# Antibody Fv substitutions against a WXG100 family protein

The target is a WXG100 family type VII secretion target from Amycolatopsis.

Target sequence: MTRRELEFGFAGLVLDRMGSITGELGELLAELETDVEPGLAGWTGAAREEYARAKREWARAAERMPGSLARARAAVEELETSSRA

Starting Fv, with heavy (HC) and light (LC) chains each numbered sequentially: VH: EVQLVQSGAEVKKPGSSVKVSCKASGYDFTKYRIHWVRQAPGQSLEWIGYIKAEDGRTDYNQKFKNRATLTVDNPTNTAYMELSSLRSEDTAFYYCVNFRLSKSYWGQGTLVTVSS VL: DIQLTQSPSTLSASVGDRVTITCRASESVSQILINRLTWFQQKPGKAPKLLMYAASLRASGVPSRFSGSGSGTEFTLTISSLQPDDFATYYCQQSRKFRTSFGQGTKVEVK

All structures and binding outcomes here are computed predictions, not measurements.

## Trial 1: HC L101→F

HC L101, in CDR-H3, lies against target G23 and G26, and its backbone hydrogen-bonds to target E27. Engineered into the starting design, L101→F is predicted to loosen binding. Phenylalanine still covers the glycines, but the hydrogen bond disappears, perhaps because the larger ring holds the loop away from the helix.

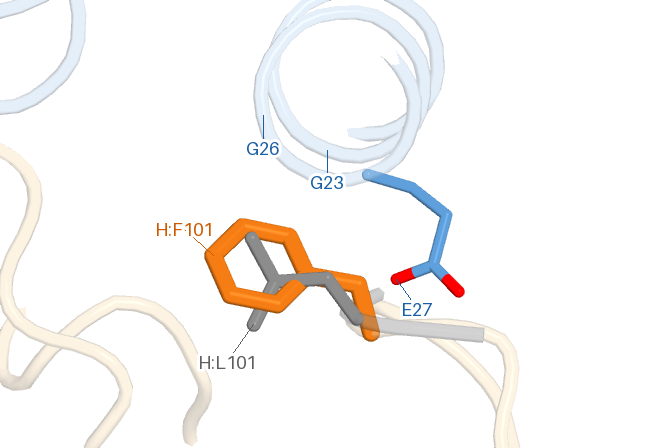
HC L101→F beside target G23, G26 and E27, with the old side chain gray, the new one orange and target residues blue. Each close-up shows one of several predicted models, with close polar atoms joined by dashes; only those that persist from model to model count as bonds in the text.

## Trial 2: LC I34→E

LC I34, in CDR-L1, rests against target A62. I34→E seems, in the model, to diminish affinity. The glutamate sits near target E63, and repulsion between them probably drives the accompanying shift in pose. HC K52 exchanges target D35 for E31, while HC L101 loses its G26 contact and its hydrogen bond to E27.

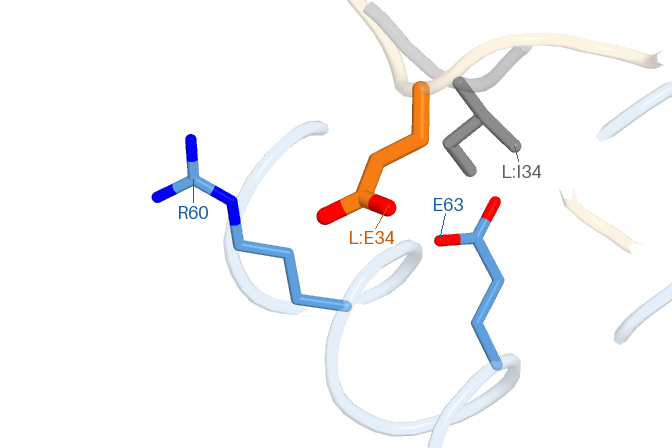
LC I34→E near target R60 and E63, with the old binder laid onto the new pose.

## Trial 3: LC F98→W

LC F98, in CDR-L3, covers target A30, E31 and T34. In the F98→W variant, predicted recognition is poorer than in the running best. Tryptophan keeps these contacts and adds a hydrogen bond to target E27, and HC R33 gains a salt bridge to target E31. However, HC K52 moves from D35 to E31 and HC L101 leaves G26, suggesting that the bigger ring unsettles its neighbours.

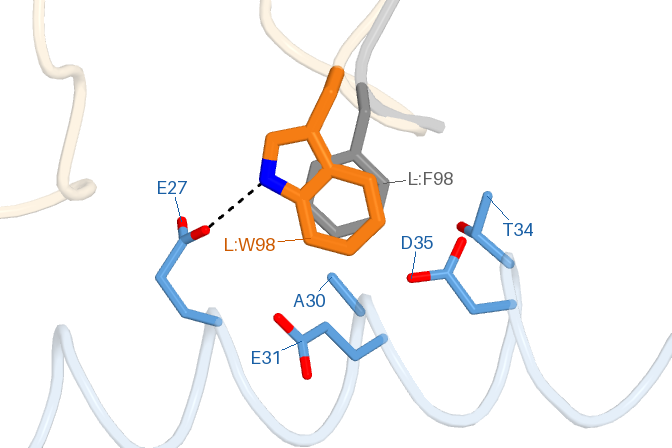
LC F98→W with target E27, A30, E31, T34 and D35.

## Trial 4: HC K103→Y

HC K103, in CDR-H3, only grazes target S20. With K103→Y, the binder is predicted to hold the target more tightly, and this variant becomes the running best. Tyrosine itself just brushes target E24, so the benefit is probably indirect. HC R100 now forms a salt bridge with E24 and leans against target E27, while HC K52 nestles against target D35.

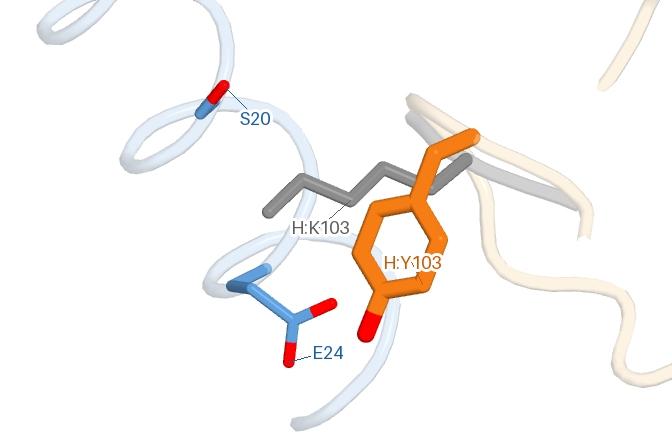
HC K103→Y with target S20 and E24.

## Trial 5: HC L101→F

This substitution returns with HC Y103 in place, where HC L101 still meets target G23 and G26 and hydrogen-bonds to E27. The L101→F variant is predicted to engage the target far less strongly than the running best. The hydrogen bond vanishes again, along with HC R100's contacts to target E24 and E27 and HC K52's close fit against D35. LC F98 reaches E27, but the ring at HC 101 apparently undoes the arrangement that Y103 supports.

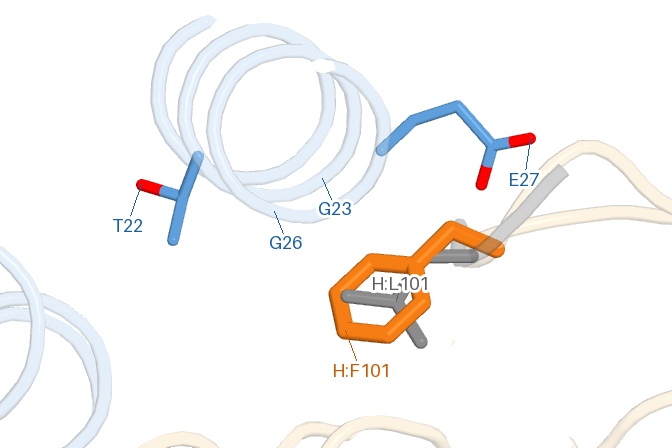
HC L101→F with target T22, G23, G26 and E27.

## Trial 6: LC K97→N

LC K97, in CDR-L3, makes only glancing contact with target E33 and T34. K97→N makes predicted binding essentially no different, so lysine stays. Asparagine forms a hydrogen bond to T34, but such a bond at the margin may merely replace one with water.

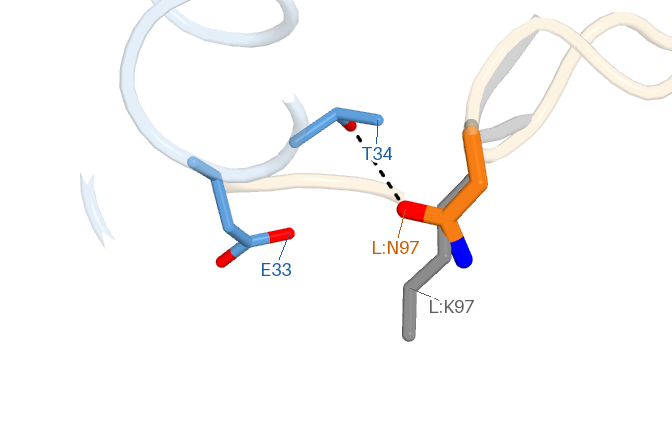
LC K97→N with target E33 and T34.

## Trial 7: HC F99→R

HC F99, in CDR-H3, is scarcely in contact with target E27. Introduced into the running best, F99→R roughly preserves predicted binding and is not carried forward. Arginine remains just as marginal and forms no salt bridge, probably because this position is poorly placed to reach the acid.

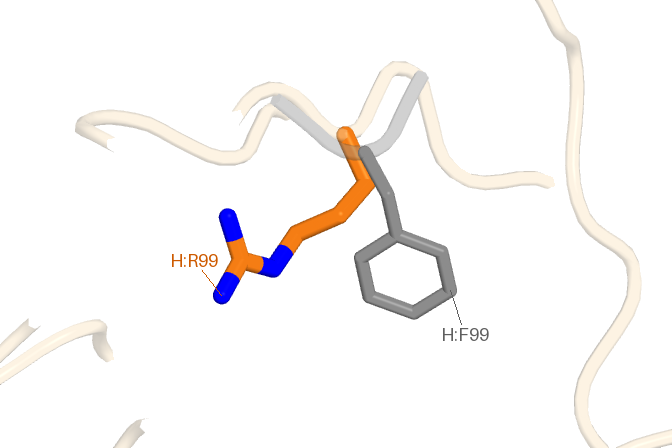
HC F99→R, with no target residue close enough to be drawn.

## Trial 8: HC R33→S

HC R33, in CDR-H1, forms a salt bridge with target D35. R33→S seems to diminish predicted affinity sharply. The variant cannot be placed reliably on the target, so its contacts are unknown. Serine has neither arginine's charge nor its reach, which suggests that the bridge is an important anchor.

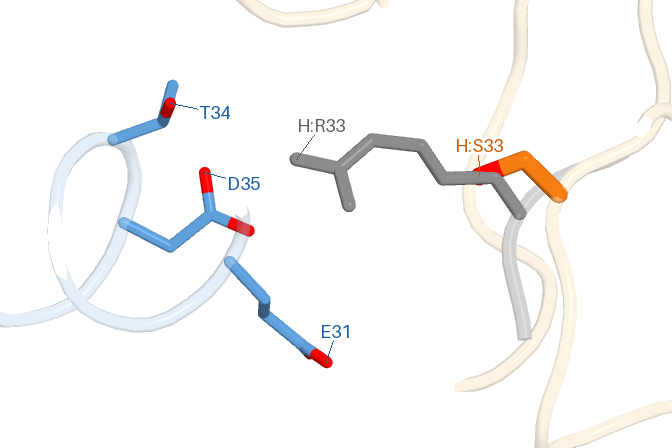
HC R33→S with target E31, T34 and D35.

## Trial 9: LC F98→L

LC F98 spreads its ring over target A30, E31 and T34. In the F98→L variant, predicted recognition is far poorer than in the running best. No dependable binding arrangement emerges. Together with the tryptophan result, this suggests a patch suited to phenylalanine's size and flatness, where hydrophobicity alone is insufficient.

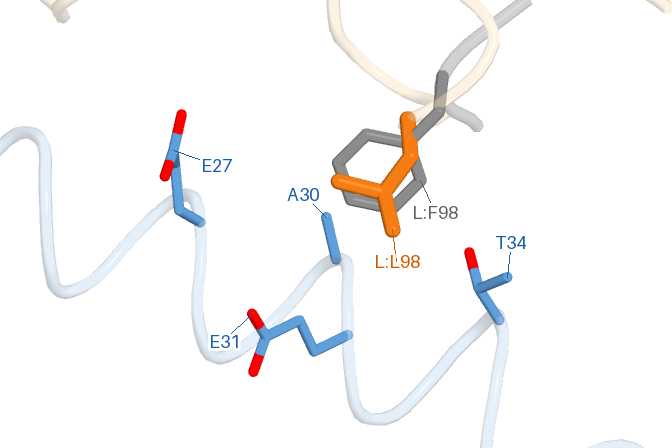
LC F98→L with target E27, A30, E31 and T34.

## Trial 10: LC A54→V

LC A54, in CDR-L2, only just reaches target P66. With A54→V, the binder is expected to grip the target more tightly, and this becomes the running best. Valine settles against the proline, and HC L101 adds close contact with target E27. The extra methyl groups probably fill a small gap beside the nonpolar proline ring.

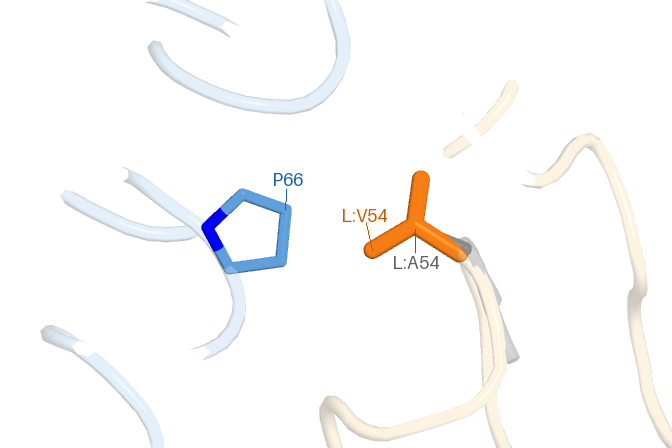
LC A54→V with target P66.

## Trial 11: LC L33→G

LC L33, in CDR-L1, lies against target A59 and E63. The L33→G variant is predicted to engage the target more strongly than the running best, and takes its place. Glycine merely skims target A59, A62 and E63, but LC I34 now reaches target G26 and P66, and LC R36 meets target A30. Removing the side chain, or freeing the backbone, plausibly lets the loop seat more closely.

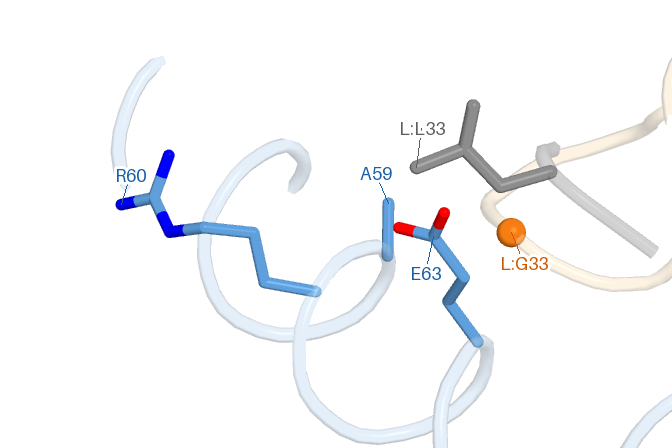
LC L33→G with target A59, R60 and E63.

## Trial 12: LC Y53→D

LC Y53, a framework residue, lies over target G19 and hydrogen-bonds to its backbone. Y53→D makes predicted binding much weaker. Aspartate loses both interactions and only grazes target G23. HC R100 also loses a salt bridge with target E31, and HC L101 loses its G26 contact and E27 hydrogen bond. A short acid probably cannot replace a ring that both covers and bonds to exposed backbone.

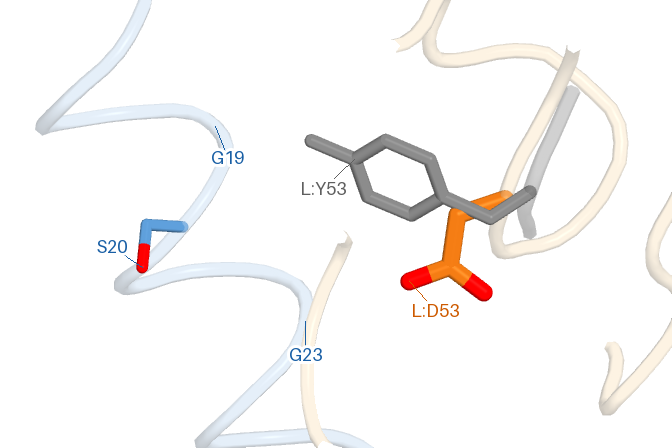
LC Y53→D with target G19, S20 and G23.

## Trial 13: HC F99→Y

HC F99 sits at the fringe of the interface, faintly contacting target E27. Built into the running best, F99→Y is predicted to preserve binding, and phenylalanine is retained. Tyrosine makes no lasting contact with the target. As with arginine, the result suggests that this side chain contributes little directly.

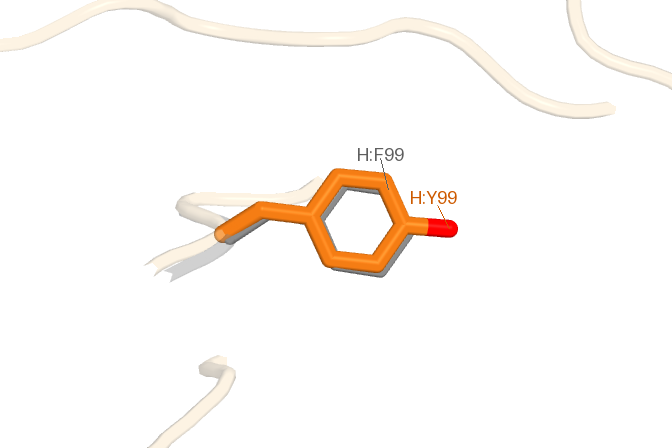
HC F99→Y, with no target residue near enough to be shown.

## Trial 14: LC S56→D

LC S56, in CDR-L2, lightly brushes target P66, G67 and A70. S56→D seems to leave computed affinity intact, so serine stays. Aspartate rests against P66 and hydrogen-bonds to the G67 backbone. The cost of stripping water from a carboxylate may cancel these gains.

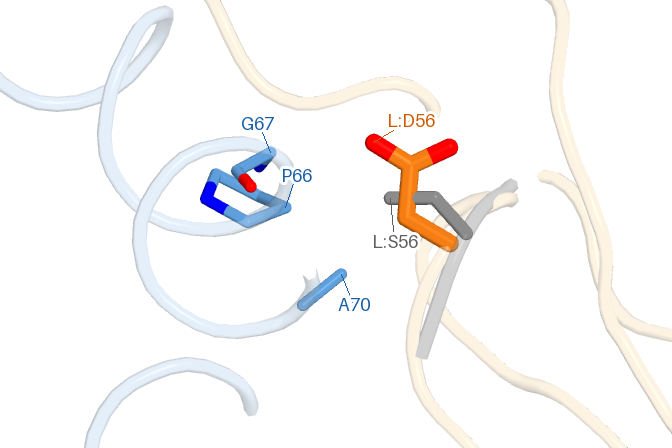
LC S56→D with target P66, G67 and A70.

## Trial 15: HC K52→G

HC K52, in CDR-H2, forms a salt bridge with target D35. In the K52→G variant, predicted recognition about equals that of the running best, which is kept. Glycine has no persistent target contact, HC R100 loses its bridge to target E31, and LC K97 comes against target T34. The lysine may be dispensable because HC R33 and HC R57 also pair with D35.

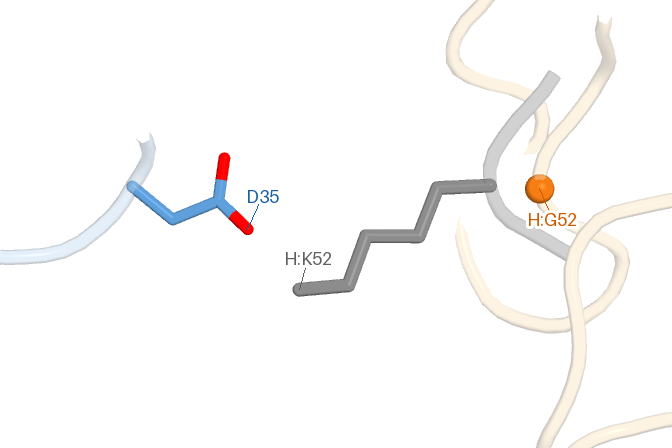
HC K52→G with target D35.

## Trial 16: LC I32→D

LC I32, in CDR-L1, fits among target L29, E33, K55 and A59. With I32→D, the binder is predicted to hold the target more loosely. Aspartate keeps the L29 contact and bridges to K55, but also sits near the like-charged E33. Although HC R100 gains a bridge to target E27, LC Q31, I34 and R36 lose contacts with target T34, G26 and A30, respectively. Repulsion and reduced nonpolar contact likely outweigh the new ion pairs.

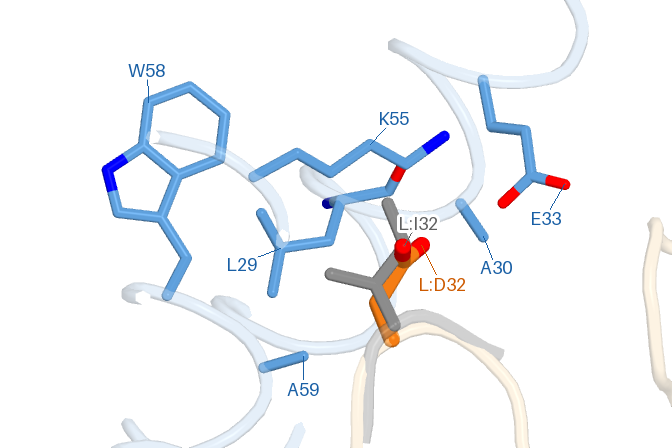
LC I32→D with target L29, A30, E33, K55, W58 and A59.

## What the target wants from a binder

The best design overall carries HC K103→Y, LC A54→V and LC L33→G. It is predicted to bind far better than the starting design, with a confidently modelled interface.

Final sequence: VH: EVQLVQSGAEVKKPGSSVKVSCKASGYDFTKYRIHWVRQAPGQSLEWIGYIKAEDGRTDYNQKFKNRATLTVDNPTNTAYMELSSLRSEDTAFYYCVNFRLSYSYWGQGTLVTVSS VL: DIQLTQSPSTLSASVGDRVTITCRASESVSQIGINRLTWFQQKPGKAPKLLMYVASLRASGVPSRFSGSGSGTEFTLTISSLQPDDFATYYCQQSRKFRTSFGQGTKVEVK

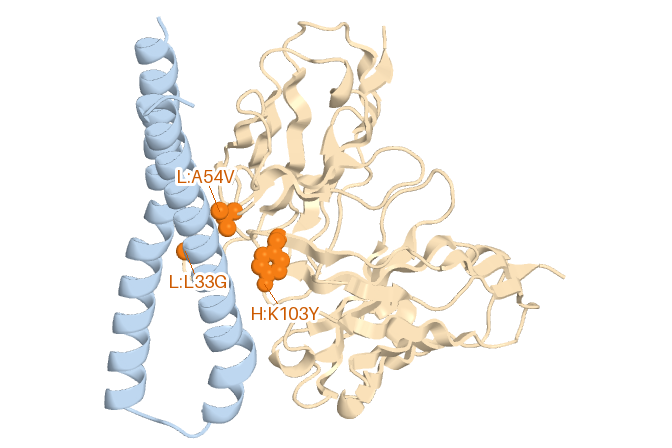
The whole final complex, with the target pale blue, the binder pale orange and side chains that differ from the start as orange spheres.

The predictions favor positive side chains that actually reach the target's acids. HC R33 at target D35 appears crucial, whereas HC K52 is expendable. HC R57 at D35, HC R100 at E24 and E31, LC R36 at E27 and LC R58 at E77 also form salt bridges, though none was varied.

Elsewhere they favor a close match in shape: leucine at HC 101 over target G23 and G26, phenylalanine at LC 98 over A30, E31 and T34, and tyrosine at LC 53 over G19. Aliphatic side chains suit LC 32, LC 34 and LC 54, facing the surface that includes target L29, A59, A62 and P66. Glycine at LC 33 and tyrosine at HC 103 seem to help through their neighbours.

The predictions argue against acids at LC 32, LC 34 or LC 53, bulkier rings at HC 101 or LC 98, and smaller replacements for HC R33 or LC F98. New hydrogen bonds at LC 56 or LC 97, and changes at HC 99, bring no evident predicted gain.